# Side-chain swaps in a minibinder for a nucleotidyltransferase-like protein

The target is a nucleotidyltransferase-like protein from Actinomycetota: MYLPVDMDRVNEVLREHGVVFALVFGSHATGTAGDRSDVDLAVWSDRPIDDWALRGALPDIVDLLDLRRAPDGLAGRVAMEGIVVLDDQPTARIRWQAETRKRHLDEAFRRERFRQDFVRAHG

The starting minibinder is: MDEVSQAEIVEYGRRLQDRARSRRVKRTLRRRGYPASEPNMVSGIRDFPESLDPSSPAARRVIRALRRILAE

A model of the two together, with the target as the first chain:
């Protein structure tokens, strides 16, 4: 995976703010990034993040997502397709991925049953 | 008036939920030579608009920029 940022420097900044694991998701993770694509970077911290300070310290093409506050749909996308780029607490990352993937798949299953029921009722 | 309200910040956050729009706004800020902190704050307004203090210089700078760009 090629990224148009210095990930070593980015990871230093992330660690300074308490981030303990991070994943790249979106177009760079799926190999569909264009020349001008932002880097979607999901982060998990072991303490509350100063969100404005962290964003101000990162390159402006980084689109940060705080996983502790992410909507379930977006968190699920990160858990399913994300590529790990910082992994200082691998047990926490694995647990987060497993729990989030399970929740995502359960929601997808429930949503599909609702859609099938809706089509049957209105078909 | 230069005052920024929490309601205005929240409304811009709602408009920026469209990630294509938020990325276009960030690219516009970069193209127009805004300091890097301004584009970086767009995702923060999208994701947690209630946490931005409307009286802060950062809020004034970013909201003033958004007024210009999203009014266009």
């Amino acid at each position: 995976m090629y990224l148009p940022v210095d990930m070593d420097r980015v990871n230093e900044v992330l660690r300074e703010h308490g981030v303990v694991f991070a994943l790249v998701f979106g177009s760079h993770a799926t190999g569909t990034a264009g020349d001008r694509s932002d880097v979607d970077l999901a982060v998990w911290s072991d303490r509350p993040i100063d969100d404005w300070a962290l964003r101000g310290a990162l390159p402006d093409i980084v689109d940060l997502l705080d996983l502790r506050r992410a909507p379930d749909g977006l968190a699920g996308r990160v858990a399913m397709e994300g590529i790990v780029v910082l992994d200082d607490q691998p047990t926490a990352r694995i647990r987060w991925q497993a729990e989030t993937r399970k929740r995502h798949l359960d929601e997808a299953f429930r949503r599909e049953r609702f859609r099938q029921d809706f089509v049957r009722a209105h078909g | 008036m230069d005052e920024v309200s929490q309601a205005e910040i929240v409304e811009y956050g709602r408009r920026l939920q469209d990630r294509a729009r938020s990325r276009r706004v960030k690219r516009t800020l970069r193209r127009r030579g805004y300091p890097a902190s301004e584009p970086n704050m767009v995702s923060g307004i999208r994701d947690f608009p209630e946490s931005l203090d409307p009286s802060s210089p950062a809020a004034r700078r970013v909201i003033r920029a958004l007024r210009r760009i999203l009014a266009e």

All structures and binding outcomes here are computed predictions, not measurements.

## 1. I45S

I45 sits in the binder's third helix, with unknown contacts because the starting design cannot be reliably placed on the target. Which way does I45S shift affinity?

Result: Downward, by prediction, so the start remains the running best. This candidate's placement is also uncertain, leaving no contacts to explain the drop.

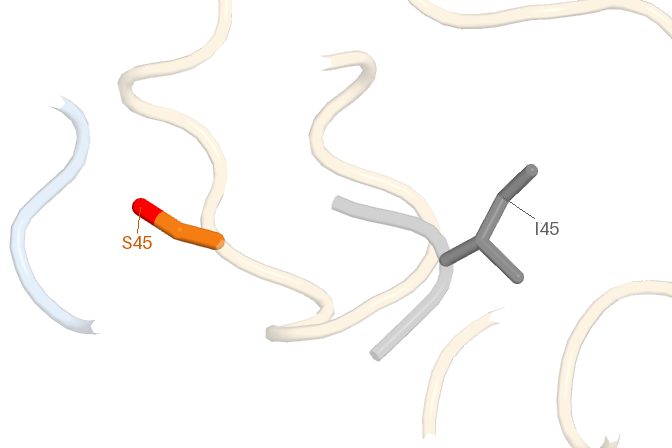
I45S, with the old binder overlaid on the new pose: old side chain gray, new one orange, and no target residue (blue in other close-ups) near enough to draw. Only one of the repeated predictions is pictured each time, with dashes for its possible hydrogen bonds; the description keeps to bonds found in a majority of the models.

## 2. S37R+F48N

The binder's S37 is in helix 3 and F48 in the following loop, neither with known partners. Does S37R+F48N improve affinity?

Result: Yes, predicted affinity improves, and this becomes the running best. N48 hydrogen-bonds to target D51 and R69 and rests against the latter, while R37 grazes target G56. An amide plausibly suits those charged neighbours better than a phenyl ring, though neither swap is tested alone.

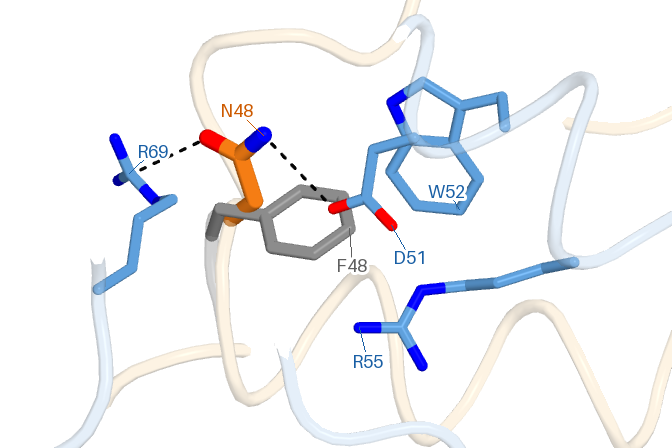
F48N beside target D51, W52, R55 and R69.

## 3. N48D

Binder N48 links target D51 and R69 through hydrogen bonds. What does N48D do to binding?

Result: Modelled binding becomes far weaker, with no reliable pose, so N48 stays. Aspartate has a similar shape, but it lacks the amide's hydrogen-bond donor and may repel target D51.

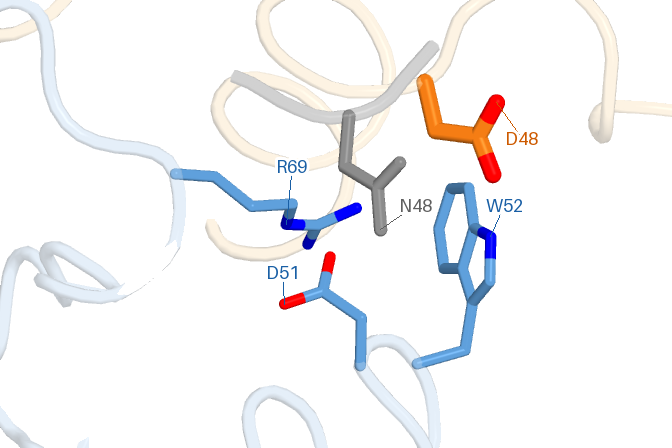
N48D with target D51, W52 and R69.

## 4. R30I+N48T

In binder helix 2, R30 forms a salt bridge with target D38 and a hydrogen bond to the backbone of target D60. Binder N48 engages target D51 and R69. Where does R30I+N48T send affinity?

Result: Sharply downward in the prediction, and both swaps are dropped. No dependable pose emerges. Isoleucine cannot make arginine's polar contacts, and threonine may lack asparagine's reach, so either could be responsible.

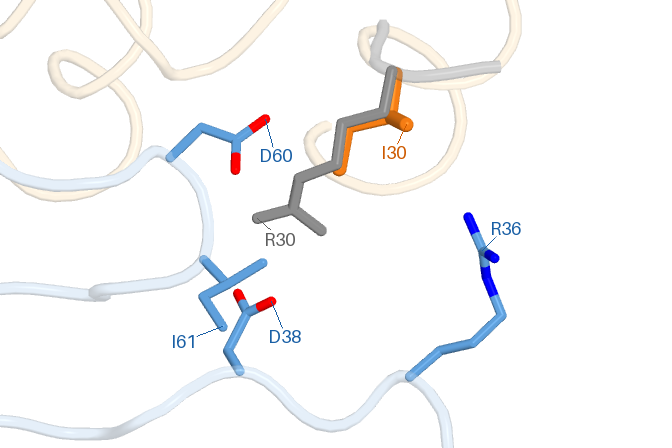
R30I overlaid on the earlier pose, near target R36, D38, D60 and I61.

## 5. K26N

K26, also in binder helix 2, pairs its charge with target D38. Is affinity any better with K26N?

Result: No, predicted affinity is about steady, and the running best keeps K26. N26 only brushes target D38 and D60. Binder A36 loses contact with target D60, and binder N40 trades hydrogen bonds to the target backbone at R55 and L58 for one at V62. The salt bridge seems dispensable, perhaps because binder R30 also pairs with D38.

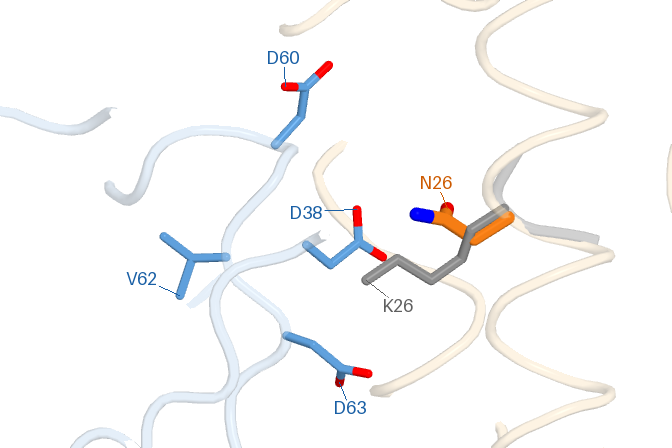
K26N among target D38, D60, V62 and D63.

## 6. R46V+D47S

In binder helix 3, R46 forms a salt bridge with target D63 but lies near the similarly charged target R55, which pairs with binder D47. How does R46V+D47S affect binding?

Result: Binding is expected to weaken, so the pair is set aside. The pose is uncertain, but losing the salt bridges probably outweighs any relief from repulsion.

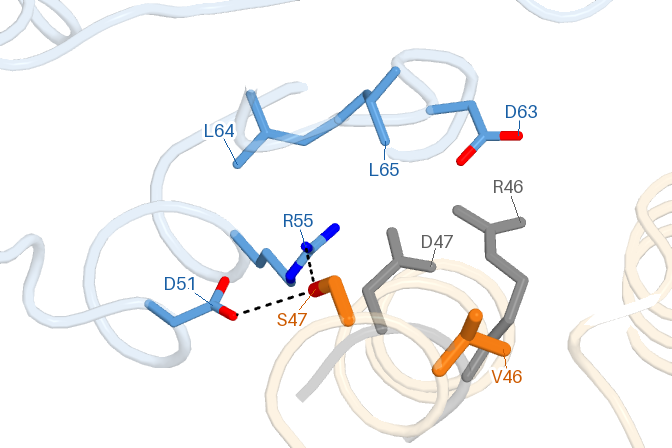
R46V and D47S near target D51, R55 and D63.

## 7. N40F

From binder helix 3, N40 hydrogen-bonds to the target backbone at R55 and L58 and lies against target R55 and D60. In which direction does N40F move affinity?

Result: Far downward, as modelled, so N40 stays. The candidate finds no convincing placement. A phenyl ring cannot replace those hydrogen bonds and may be too bulky so near the target's backbone.

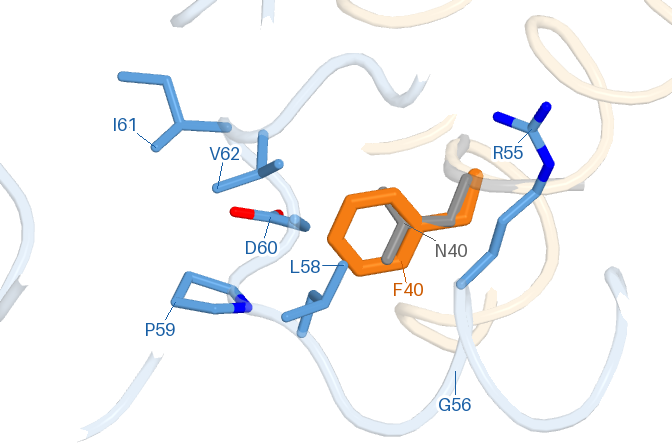
N40F with target R55, L58, P59 and D60.

## 8. R37D+S51V

Binder R37 skims target G56, while the binder's loop residue S51 hydrogen-bonds to target W52 through side chain and backbone. Does R37D+S51V raise affinity?

Result: No, predicted affinity drops, and neither swap is kept. The pose is unresolved. Valine removes serine's hydroxyl and aspartate brings negative charge toward an acidic surface, so both are suspects.

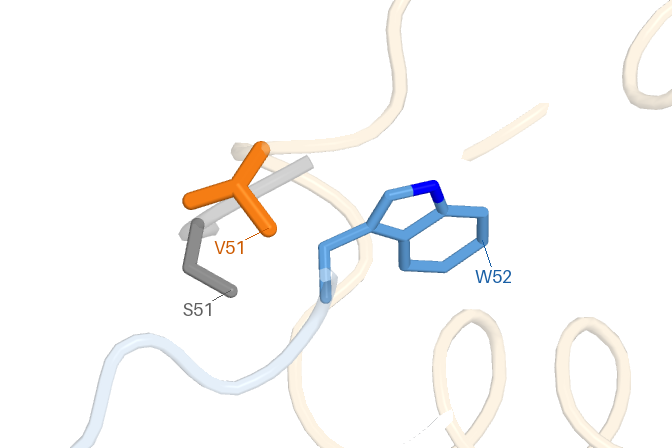
S51V beside target W52.

## 9. R19H

R19, in binder helix 2, forms salt bridges with target D40 and D63 and leans on target L74. What follows for binding from R19H?

Result: Computed binding weakens, with no trustworthy pose, so R19 remains. Histidine is shorter and mostly neutral, probably a poor way to span those carboxylates.

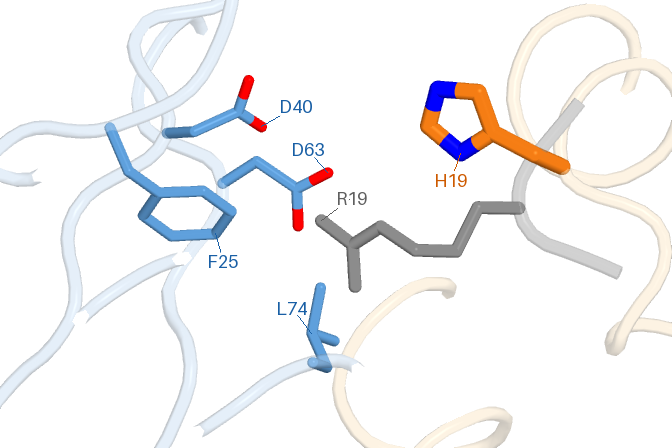
R19H with target F25, D40, D63 and L74.

## 10. R23K

A helical turn along, binder R23 makes a salt bridge with target D40. Which way does affinity go with R23K?

Result: Upward, by prediction, and R23K joins the running best. K23 keeps the salt bridge, and binder K26 gains a hydrogen bond to the backbone of target V62. Lysine's smaller charged tip may let the helix settle more comfortably.

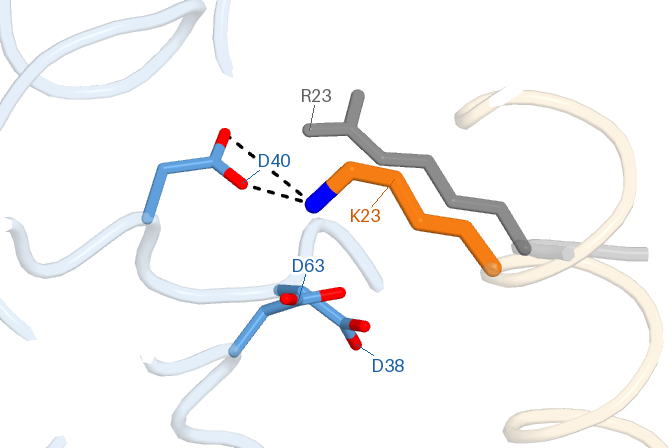
R23K facing target D38, D40 and D63.

## 11. P39R

P39, in binder helix 3, makes only glancing contact with target D60. Can P39R improve affinity?

Result: No, predicted affinity falls steeply, and the swap is discarded. Arginine near an aspartate looks attractive, but its length may be hard to accommodate. With no reliable pose, that remains a guess.

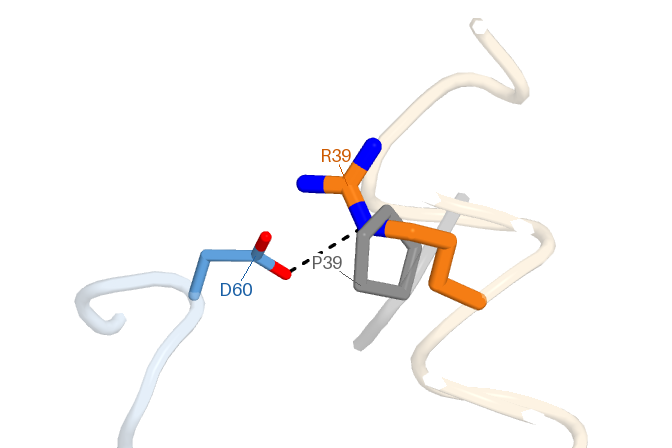
P39R next to target D60.

## 12. P39V

The running best still has P39 at the edge of target D60. What consequence does P39V have for binding?

Result: Modelled binding becomes far stronger, and P39V is carried forward. V39 nestles against target D60, binder K23 against target D38, and binder R37 against target G56. Binder N40 adds a hydrogen bond to the backbone of target P59.

Meanwhile, binder K26 loses its links to target D38 and V62, and binder S43 its hydrogen bond to target R55. Valine may offer a snugger fit than proline without arginine's length or charge.

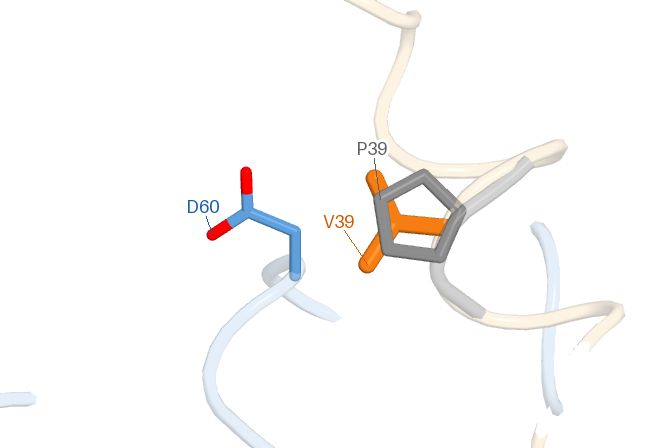
P39V next to target D60.

## 13. G44S+D47K

G44, in binder helix 3, lightly touches target D51, W52 and R55, and binder D47 pairs with that arginine. How does affinity shift with G44S+D47K?

Result: Far downward in the prediction, leaving the running best unchanged. No clear pose emerges. Lysine probably repels target R55, though serine could also crowd the space glycine leaves open.

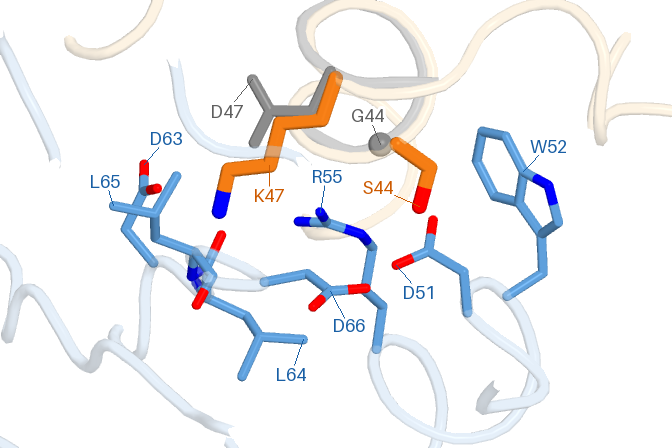
G44S and D47K overlaid on the earlier pose, near target D51, W52, R55 and D63.

## 14. D47P

Here binder D47, the salt-bridge partner of target R55, changes alone. Does D47P help affinity?

Result: No, predicted affinity drops sharply and the placement becomes doubtful, so D47 stays. Proline removes the charge and may also distort helix 3, so the salt bridge need not be the whole explanation.

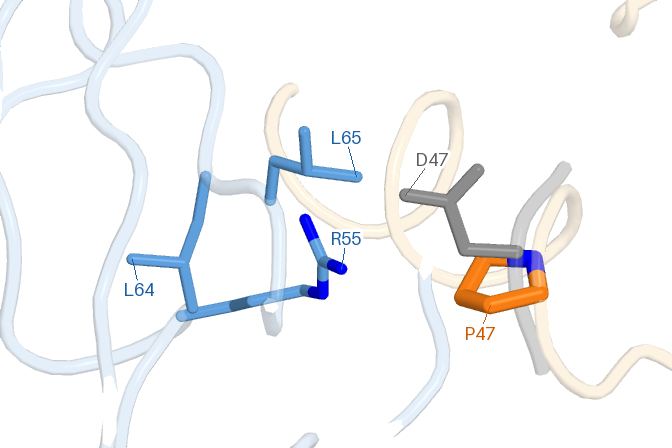
D47P with target R55, L64 and L65.

## 15. L52N

The binder's loop residue L52 rests on target W52. What effect does L52N have on binding?

Result: Binding is predicted to weaken, so L52 is retained. N52 still lies against the tryptophan. Binder S43 and the backbone of binder S51 gain hydrogen bonds to target R55 and W52 respectively, while binder N40 loses its bond to target P59. Nonpolar leucine likely suits the aromatic ring better than an amide does.

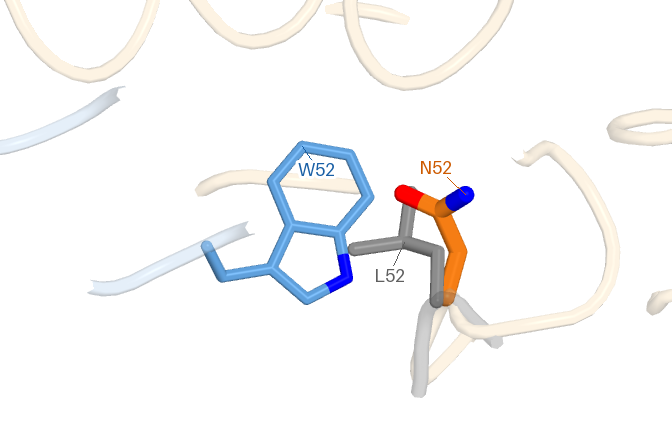
L52N beside target W52.

## 16. K23R+I45L

Binder K23 contacts target D38 and pairs with target D40, while binder I45 just reaches target W52. Where does K23R+I45L take affinity?

Result: Steeply downward, as computed, and neither swap is kept. R23 holds the bridge to target D40 but loses the packing against D38, and L45 still only grazes target W52. Binder K26 and S43 regain their links to target D38 and R55 respectively. Candidate 10 suggests that restoring arginine contributes, but the contacts do not explain so large a drop.

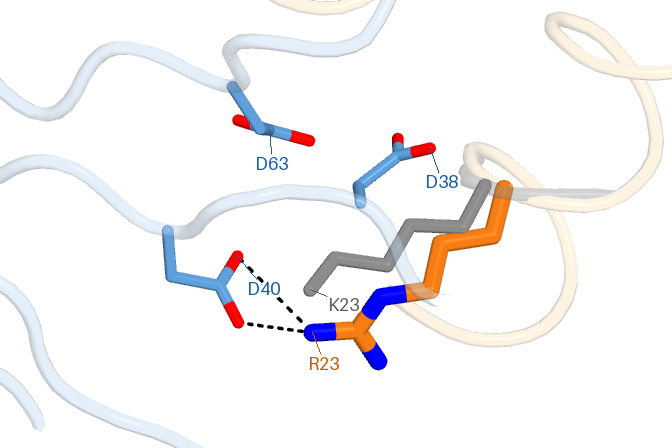
K23R facing target D38, D40 and D63.

## What this target wants from a binder

The best design overall carries R23K+S37R+P39V+F48N. It has a confidently modelled interface and is predicted to bind far better than the start.

Its sequence is: MDEVSQAEIVEYGRRLQDRARSKRVKRTLRRRGYPAREVNMVSGIRDNPESLDPSSPAARRVIRALRRILAE

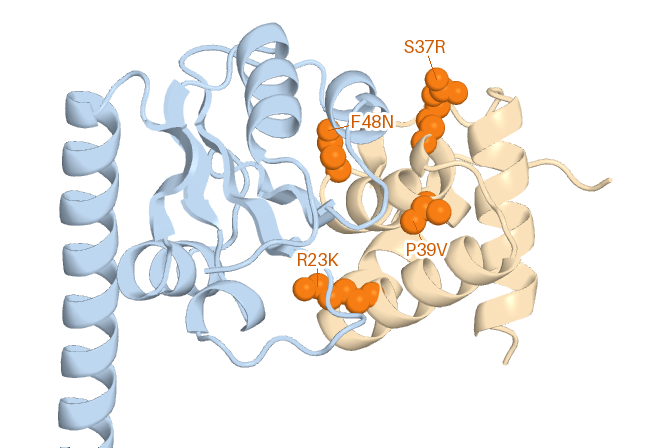
The final complex, with the target pale blue, the binder pale orange and side chains that differ from the start as orange spheres.

On binder helix 2, the predictions favor positive side chains facing target D38, D40 and D63: arginine at 19 and 30, and lysine at 23. Binder K26 ends up paired with target D63, although an earlier candidate tolerates asparagine there.

On helix 3, they favor valine at 39 against target D60, asparagine at 40 for the target's backbone, and R46 and D47 to complement target D63 and R55. In the binder's loop, N48 meets target R69, while the hydroxyl of S51 and nonpolar L52 join helix 3's M41 around target W52. Support for binder positions 30, 37, 46 and 51 comes only from paired swaps, so it is less firm.

The predictions disfavor large side chains such as arginine at 39 or phenylalanine at 40, histidine at 19, proline at 47 and asparagine at 52. Even similar residues deserve caution, since aspartate is a poor predicted substitute for asparagine at 48.